# Mutating a nanobody against ParE

The target is plasmid stabilization system protein ParE from Azospirillaceae.

Target sequence: MPRAFFHPLAEQDLKDITYFIAQDDVDRALAFAEELEAICQKRALFPAAGKACDHLLSGGRCFPYKNYIIYYRSVPKLNAIEILHILHGARDHERIMRDEHYGH

Starting nanobody, numbered sequentially along the chain: QVQLQESGGGLVQAGGSLRLSCAASGFTFSDYSFGWYRQAPGKEREFVAWIFTSGSTLYADSVKGRFTISRDNAKNTVYLQMNSLKPEDTAVYYCARRNIYNPGDPDYWGQGTQVTVSS

The two are predicted to dock like this:
């Protein structure tokens, strides 16, 4: 079964999103974190369906989910995708990607 | 048969430590995220800690800094290291799982293990 893995940067993004929501409502934070993981696992089934995002992430793809953009790349050796970032749409994605050039 | 089997509970003095284990069998371990809930007598079951397939963790504020959740995919086991235990940590601790492809409420619960912290 194809899988999604999370790069440490994406793990931190997920923690930040989850912690922010949990300050108000832990149950909602858990549900949303699981929802984000689920949509990433669904994307792993169709790795080519996302948009090419080479201008931000060389060889990368992205797709929107609610108020977030999820960035990933294919890892064919593992029959998987690697989630690189999960960023709120209002953030400066170009600056974030430029400042963190791991895996690019 | 799906099973989540908790162990490691017991009686401990305040300030002490316990390590809970949740041995999983009968399903593909890597398809699930796991966590711990607890329920004290007369209270609603409450969230304690969660570990996602990514390895990311979330803790209830009441246990943050004292408890550590981990998973060992090779042993199909989830752990809860509980340090600096307090009398208010006394509860039955339940292991639970969520399917990463069809998220929602936890779809399977263990039988629970009693943790009792004396003052």
């Amino acid at each position: 079964m194809p899988r999604a893995f999370f790069h440490p940067l994406a793990e931190q993004d997920l923690k930040d999103i989850t912690y922010f929501i949990a300050q108000d409502d832990v149950d909602r934070a858990l549900a949303f974190a699981e929802e984000l993981e689920a949509i990433c696992q669904k994307r792993a089934l169709f790795p080519a369906a996302g948009k090419a995002c080479d201008h931000l992430l060389s060889g990368g793809r992205c797709f929107p989910y609610k108020n977030y953009i999820i960035y990933y790349r294919s890892v064919p050796k593992l029959n998987a995708i690697e989630i690189l970032h999960i960023l709120h749409g209002a953030r400066d994605h170009e600056r974030i990607m430029r400042d963190e050039h791991y895996g690019h | 048969q799906v099973q989540l089997q908790e162990s490691g509970g017991g009686l401990v003095q305040a300030g002490g430590s316990l390590r809970l284990s949740c041995a999983a069998s009968g399903f593909t371990f890597s398809d699930y995220s796991f966590g711990w809930y607890r329920q004290a007598p007369g209270k609603e079951r409450e969230f304690v800690a969660w570990i996602f397939t990514s390895g990311s963790t979330l803790y209830a504020d009441s246990v943050k800094g004292r408890f550590t959740i981990s998973r060992d995919n090779a042993k199909n086991t989830v752990y809860l290291q509980m340090n600096s235990l307090k009398p208010e940590d006394t509860a039955v601790y339940y292991c639970a799982r969520r399917n990463i492809y069809n998220p929602g409420d936890p779809d399977y619960w263990g039988q629970g293990t009693q943790v009792t912290v004396s003052s």

All structures and outcomes here are computed predictions, untested by experiment.

## Trial 1: histidine in place of Arg98

Q: How does histidine in place of the binder's Arg98 affect affinity?

A: It is predicted to reduce affinity. In the starting design, which is the current lead, this CDR3 arginine lies against target Glu34. The variant has no reliable bound arrangement, perhaps because histidine lacks the reach and steady positive charge that suit an acidic neighbour.

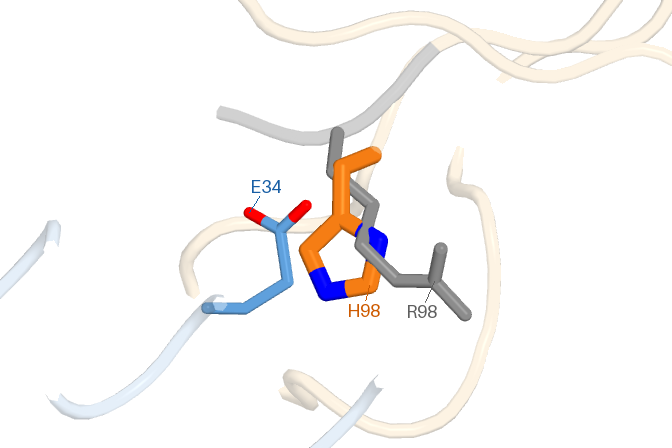
Histidine (orange) in place of Arg98 (gray), overlaid on the earlier pose, with target Glu34 (blue). Each close-up shows one of several predicted models, with close polar atoms joined by dashes; the text follows the consensus of the predictions, so the two can differ.

## Trial 2: alanine in place of Ser33

Q: Would alanine in place of Ser33 be a step backward for this binder?

A: Yes, predicted binding worsens. This CDR1 serine hydrogen-bonds to target Glu34. Alanine has no hydroxyl, which may explain why the variant cannot be placed with confidence.

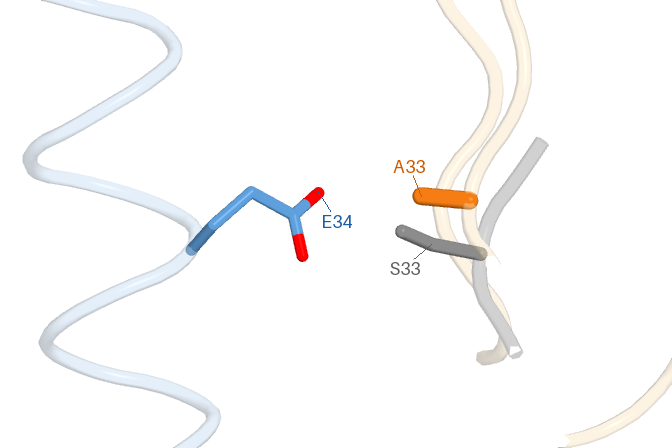
Alanine in place of Ser33, with target Glu34.

## Trial 3: histidine in place of Trp50, asparagine in place of Arg98

Q: Do histidine in place of Trp50 and asparagine in place of Arg98 improve on the current lead?

A: No, modelled binding declines. Trp50 in CDR2 rests on target Leu30 and hydrogen-bonds to target Glu34, which the binder's Arg98 also touches. With both side chains smaller, the pose is uncertain, and neither mutation can be blamed alone.

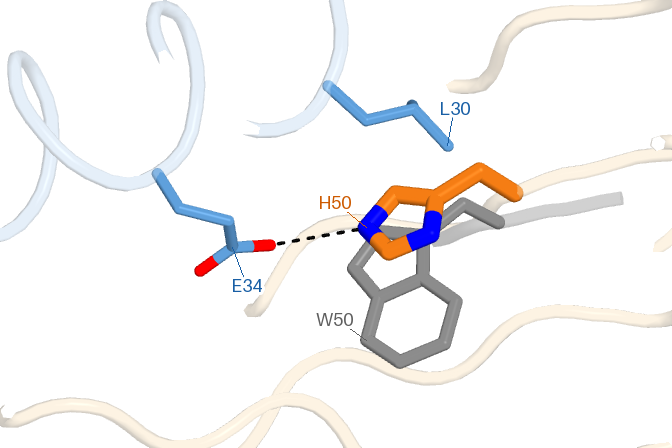
Histidine in place of Trp50, with target Leu30 and Glu34.

## Trial 4: tryptophan in place of Phe52, aspartate in place of Leu58

Q: How should tryptophan in place of Phe52 plus aspartate in place of Leu58, both in CDR2, be categorised?

A: As affinity-reducing in the prediction. Phe52 covers target Ala33, Glu34 and Glu37, while Leu58 meets target Thr18 and Leu30. No dependable pose emerges. Crowding by the larger ring or charge on a largely nonpolar patch could be responsible.

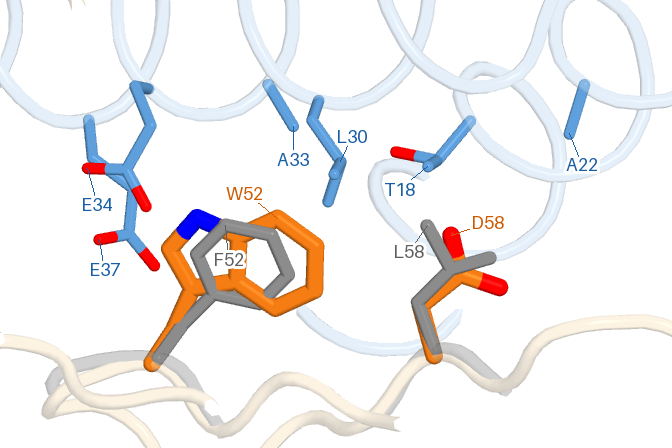
Tryptophan in place of Phe52 and aspartate in place of Leu58, overlaid on the earlier pose, with target Thr18, Leu30, Ala33, Glu34 and Glu37.

## Trial 5: proline in place of Ser33

Q: Would proline in place of Ser33 set the binder back?

A: Yes, computed binding worsens, and the pose is unresolved. Like alanine, proline cannot supply serine's hydrogen bond to target Glu34, and it may also strain the CDR1 backbone.

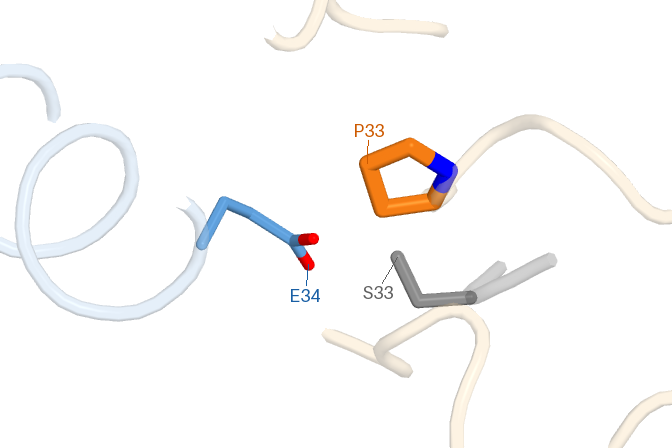
Proline in place of Ser33, with target Glu34.

## Trial 6: glycine in place of Ser56

Q: Does glycine in place of Ser56 improve on the current lead?

A: No, predicted binding is on a par. This CDR2 serine only grazes target Glu11 and Lys15, so there seems little to lose. Glycine makes no lasting contact, and binder Phe52 slips off target Glu37. The mutation is not kept.

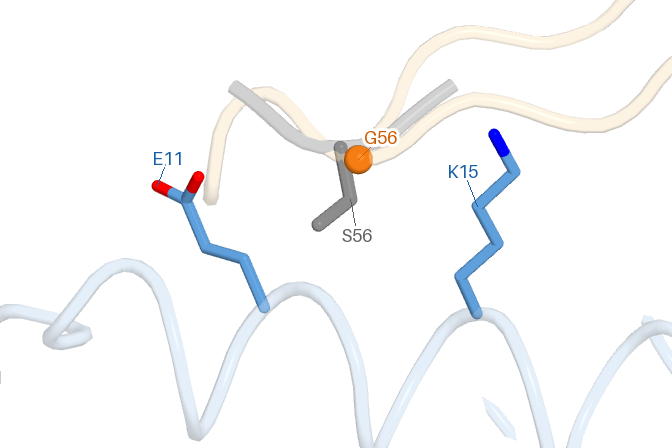
Glycine in place of Ser56, with target Glu11 and Lys15.

## Trial 7: lysine in place of Gly55

Q: Is lysine in place of the binder's Gly55 affinity-enhancing, affinity-reducing or affinity-neutral?

A: Affinity-neutral, as modelled. Neither residue engages the target consistently from this CDR2 position, although neighbouring Ser54 gains a backbone hydrogen bond to target Glu37. The current lead stays.

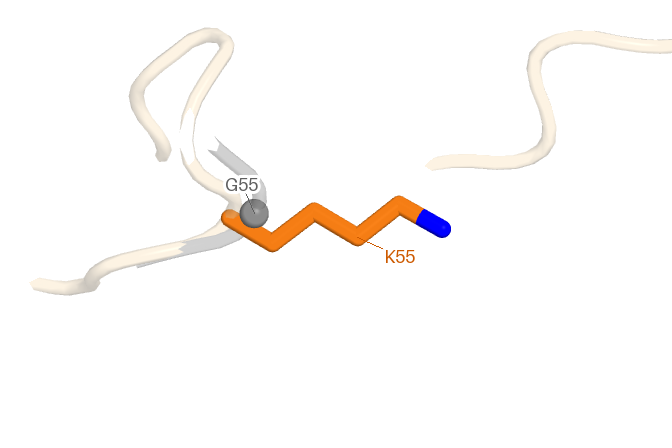
Lysine in place of Gly55, with no target residue near enough to draw.

## Trial 8: tryptophan in place of Tyr101, isoleucine in place of Pro103

Q: Would tryptophan in place of Tyr101 with isoleucine in place of Pro103 be a step backward for the binder?

A: Yes, binding is expected to weaken. In CDR3, Tyr101 touches target Gln41, and Pro103 sits against target Glu34 and Ala38. The variant's placement is unreliable. Added bulk or lost loop rigidity may matter, but the mutations are not tested separately.

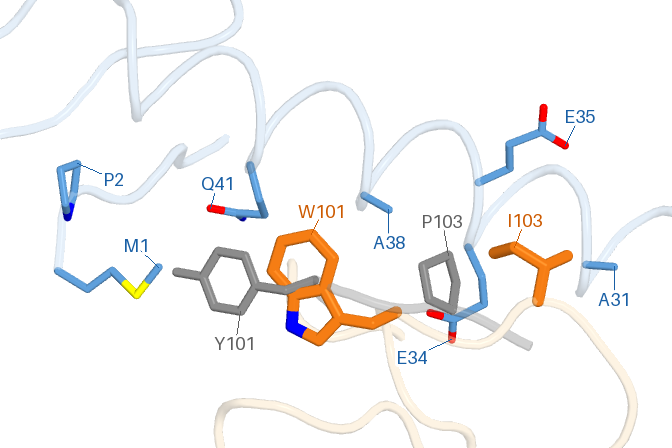
Tryptophan in place of Tyr101 and isoleucine in place of Pro103, with target residues including Glu34, Ala38 and Gln41.

## Trial 9: isoleucine in place of Ser56

Q: Compared with the current lead, does isoleucine in place of Ser56 improve binding?

A: Yes, predicted binding improves greatly. Where serine skims the surface, isoleucine nestles against target Leu14 and Lys15, plausibly burying the leucine and the hydrocarbon stem of the lysine.

Elsewhere, binder Ser30 gains a hydrogen bond to target Arg3, the backbone of binder Thr53 bonds to target Glu37, and binder Leu58 reaches target Ala29. Binder Ser33 loses its bond to target Glu34, so that bond appears dispensable here. This variant becomes the current lead.

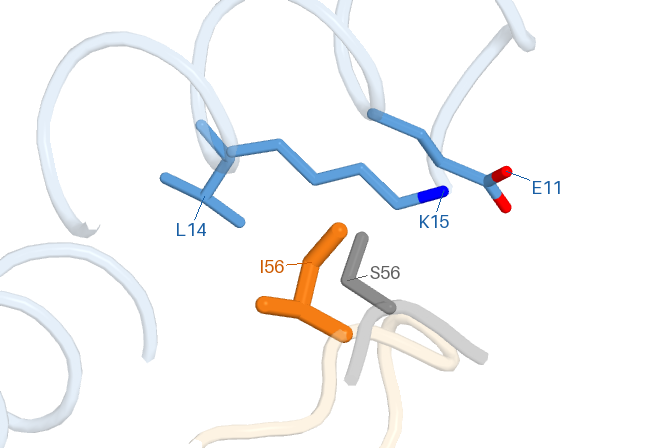
Isoleucine in place of Ser56, with target Glu11, Leu14 and Lys15.

## Trial 10: phenylalanine in place of Tyr101

Q: Which category fits phenylalanine in place of the binder's Tyr101?

A: It is computed to be affinity-neutral. In the current lead, Tyr101 touches target Met1, Gln41 and Leu45 and forms hydrogen bonds with target Pro2, Arg3 and Lys42. Phenylalanine retains only the Met1 and Gln41 contacts, suggesting that the rest add little. Tyrosine stays.

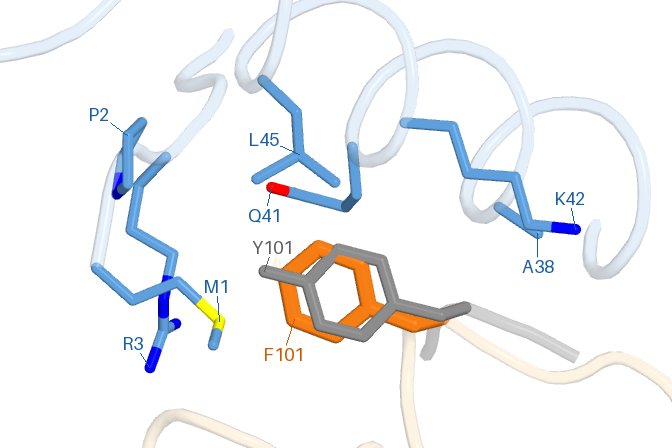
Phenylalanine in place of Tyr101, with target Met1, Pro2, Arg3, Gln41, Lys42 and Leu45.

## Trial 11: arginine in place of Asp31

Q: Would arginine in place of Asp31 be a step backward for this binder?

A: No, the prediction is more like standing still. Asp31 in CDR1 forms a salt bridge with target Arg3, whereas arginine finds no stable partner. The pose shifts, and binder Ser33, Tyr37 and Ser54 gain hydrogen bonds to target Glu34, Asp27 and Glu37 respectively, possibly compensating. The mutation is dropped.

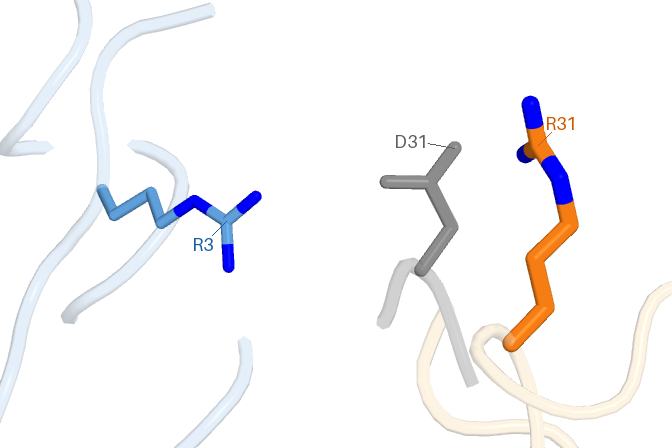
Arginine in place of Asp31, with target Arg3.

## Trial 12: leucine in place of Asp31

Q: Does leucine in place of Asp31 improve on the current lead?

A: No, modelled binding is comparable. Leucine also gives up the salt bridge to target Arg3 without finding a contact, and the binder shifts to gain the same hydrogen bonds. Charge here seems unimportant, and aspartate stays.

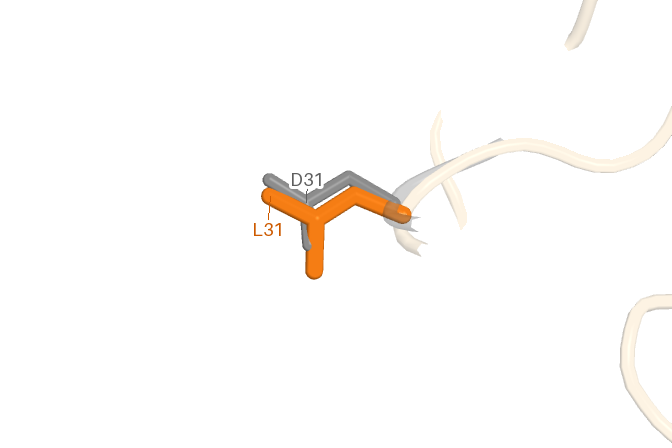
Leucine in place of Asp31, with the old binder overlaid on the new pose and no target residue near enough to draw.

## Trial 13: phenylalanine in place of Arg98

Q: How should phenylalanine in place of the binder's Arg98 be categorised?

A: As strongly affinity-reducing in the prediction. In the current lead, Arg98 both lies against target Glu34 and forms a salt bridge with it. Phenylalanine still touches the glutamate but cannot balance its charge, a likely cost. The binder also moves, and its Ser30 and Asp31 lose their bonds to target Arg3.

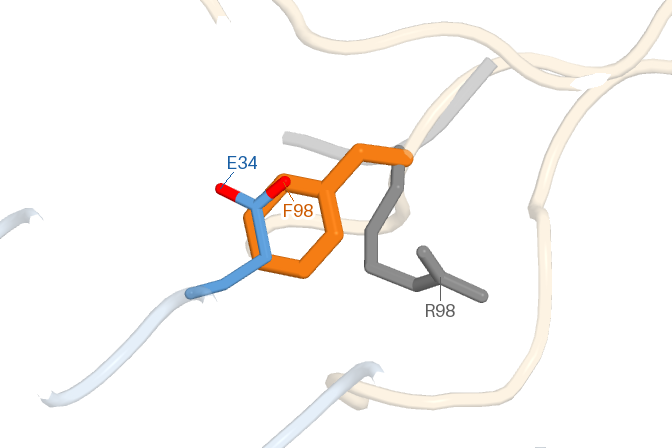
Phenylalanine in place of Arg98, with target Glu34 and the old binder overlaid on the new pose.

## Trial 14: arginine in place of Gly104

Q: Would arginine in place of Gly104 set the binder back?

A: No, expected binding holds level. This CDR3 glycine hydrogen-bonds through its backbone to target Glu34. Arginine instead forms a salt bridge with target Asp25 and leans on target Arg28. The shifted pose loses bonds to target Arg3, so gains and losses may cancel. The current lead is unchanged.

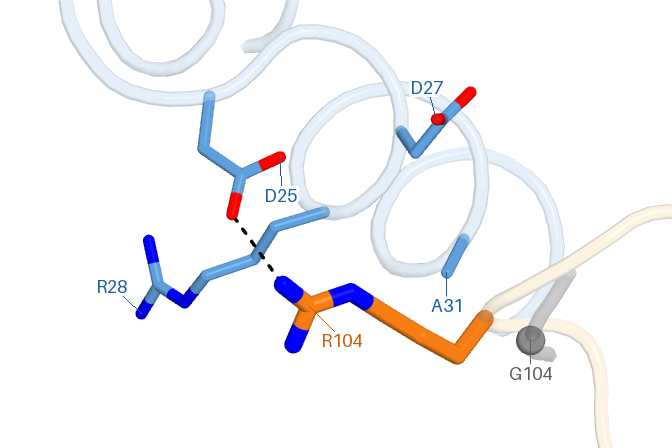
Arginine in place of Gly104, with target Asp25, Asp27, Arg28 and Ala31 and the old binder overlaid on the new pose.

## Trial 15: serine in place of Arg98

Q: Does the version with serine in place of Arg98 bind better than the current lead?

A: No, computed binding declines. Serine scarcely reaches target Glu34, the salt bridge disappears and the pose shifts. The penalty is smaller than with phenylalanine, perhaps because a small polar group leaves the glutamate open to water.

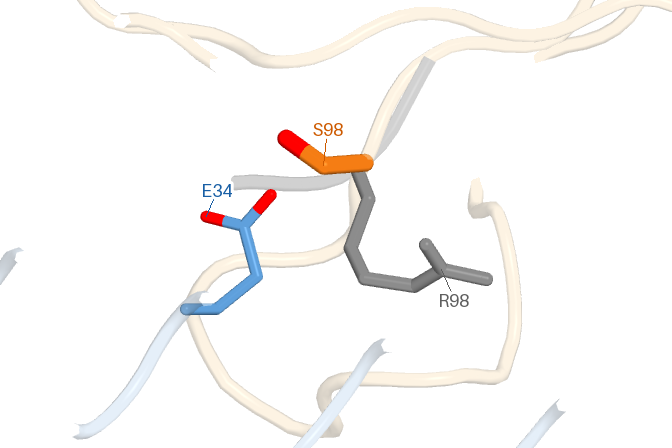
Serine in place of Arg98, with target Glu34 and the old binder overlaid on the new pose.

## Trial 16: aspartate in place of Arg98

Q: Does aspartate in place of the binder's Arg98 enhance affinity, reduce it or leave it alone?

A: It sharply reduces predicted affinity. Arginine's pairing with target Glu34 is removed, and no trustworthy pose remains. Repulsion between the negative charges is a plausible cause.

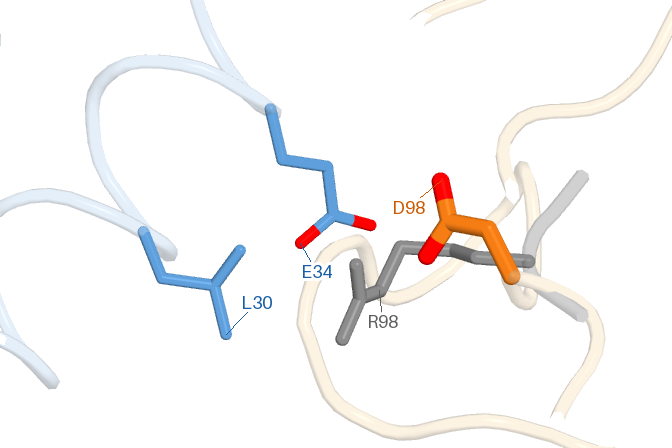
Aspartate in place of Arg98, overlaid on the earlier pose, with target Leu30 and Glu34.

## Trial 17: serine in place of Thr53, phenylalanine in place of Leu58

Q: Would serine in place of Thr53 with phenylalanine in place of Leu58 be a step backward for the binder?

A: No, a predicted step forward. In CDR2, Thr53 contacts and hydrogen-bonds to target Glu37, while serine only brushes target Glu34 and Glu37. Phe58 keeps leucine's contacts with target Thr18, Tyr19 and Leu30 and trades target Ala29 for Ala22.

As the pose shifts, bonds to target Arg3 are lost, while binder Ser33, Tyr37 and Ser54 gain hydrogen bonds to target Glu34, Asp27 and Glu37. The broad ring may cover its largely nonpolar patch better, but neither mutation is isolated. Both enter the current lead.

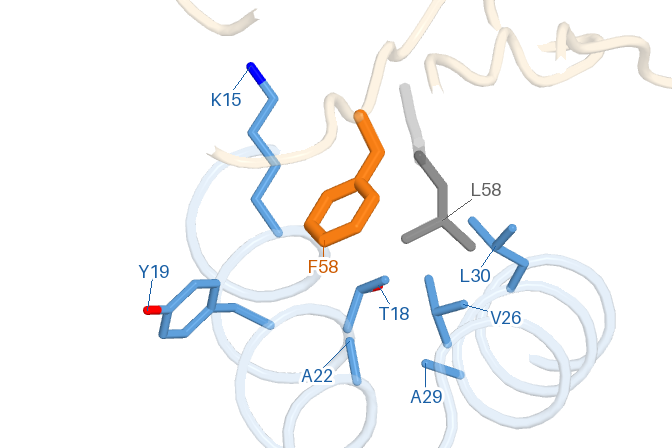
Phenylalanine in place of Leu58, with target Thr18, Tyr19, Ala22, Ala29 and Leu30.

## Trial 18: tyrosine in place of Phe52, aspartate in place of Arg98

Q: Do tyrosine in place of Phe52 and aspartate in place of Arg98 improve on the current lead?

A: No, modelled binding falls steeply. Phe52 lies on target Ala33, Glu34 and Glu37, and Arg98 now runs along target Leu30, Ala31 and Glu34. The variant has no convincing pose. Aspartate alone is very damaging in trial 16 and could account for this, leaving tyrosine's effect unknown. Neither is kept.

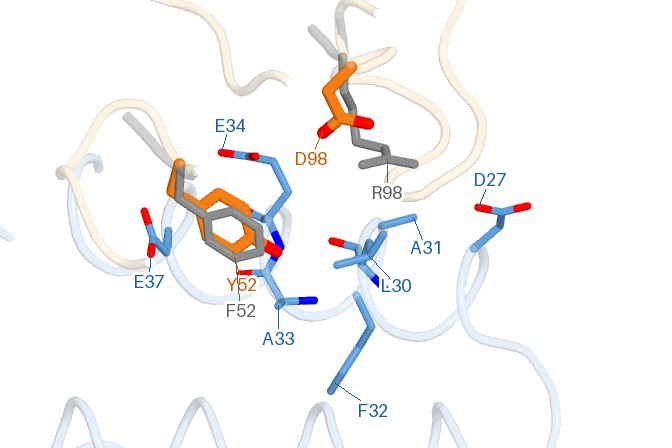
Tyrosine in place of Phe52 and aspartate in place of Arg98, overlaid on the earlier pose, with target Leu30, Ala31, Ala33, Glu34 and Glu37.

## The final design

The best design, from trial 17, carries serine in place of Thr53, isoleucine in place of Ser56 and phenylalanine in place of Leu58. It is predicted to bind far better than the start, with a confidently modelled interface.

Final sequence: QVQLQESGGGLVQAGGSLRLSCAASGFTFSDYSFGWYRQAPGKEREFVAWIFSSGITFYADSVKGRFTISRDNAKNTVYLQMNSLKPEDTAVYYCARRNIYNPGDPDYWGQGTQVTVSS

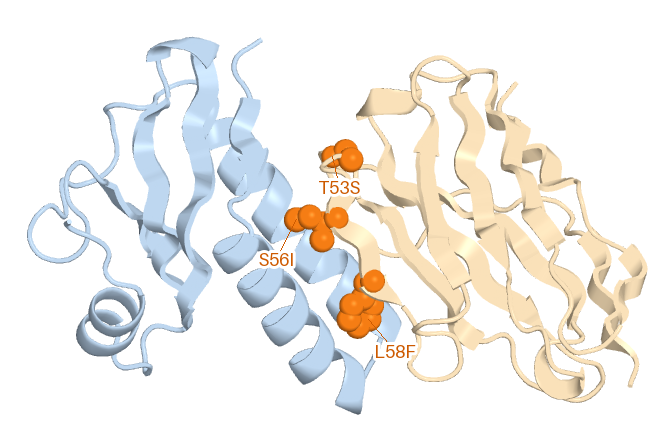
The final complex, with the target pale blue, the binder pale orange and its changed side chains as orange spheres.

## What this target wants from a binder

The predictions favor hydrophobic coverage of the target's helices by CDR2. Binder Ile56, the clearest gain, ends up against target Phe6, Glu11, Leu14 and Lys15. The binder's aromatic Trp50 and Phe58 join framework Phe47 around target Leu30, while its Phe52 covers target Ala33, Glu34 and Glu37.

For the target's acidic Asp27, Glu34 and Glu37, they favor hydrogen-bond partners, supplied by binder Tyr37, Ser33 and Ser54. Target Glu34 also lies against CDR3 residues Arg98, Ile100 and Pro103. Arginine outperforms every replacement tried at position 98, probably through both length and charge, although the final pose shows packing without a salt bridge.

The predictions argue against replacing binder Arg98, especially with aspartate or phenylalanine, and against alanine or proline at binder position 33. The paired mutations at 50 and 98, 52 and 58, and 101 and 103 also fare worse, while the single mutations tried at binder positions 31, 55, 101 and 104 make little predicted difference.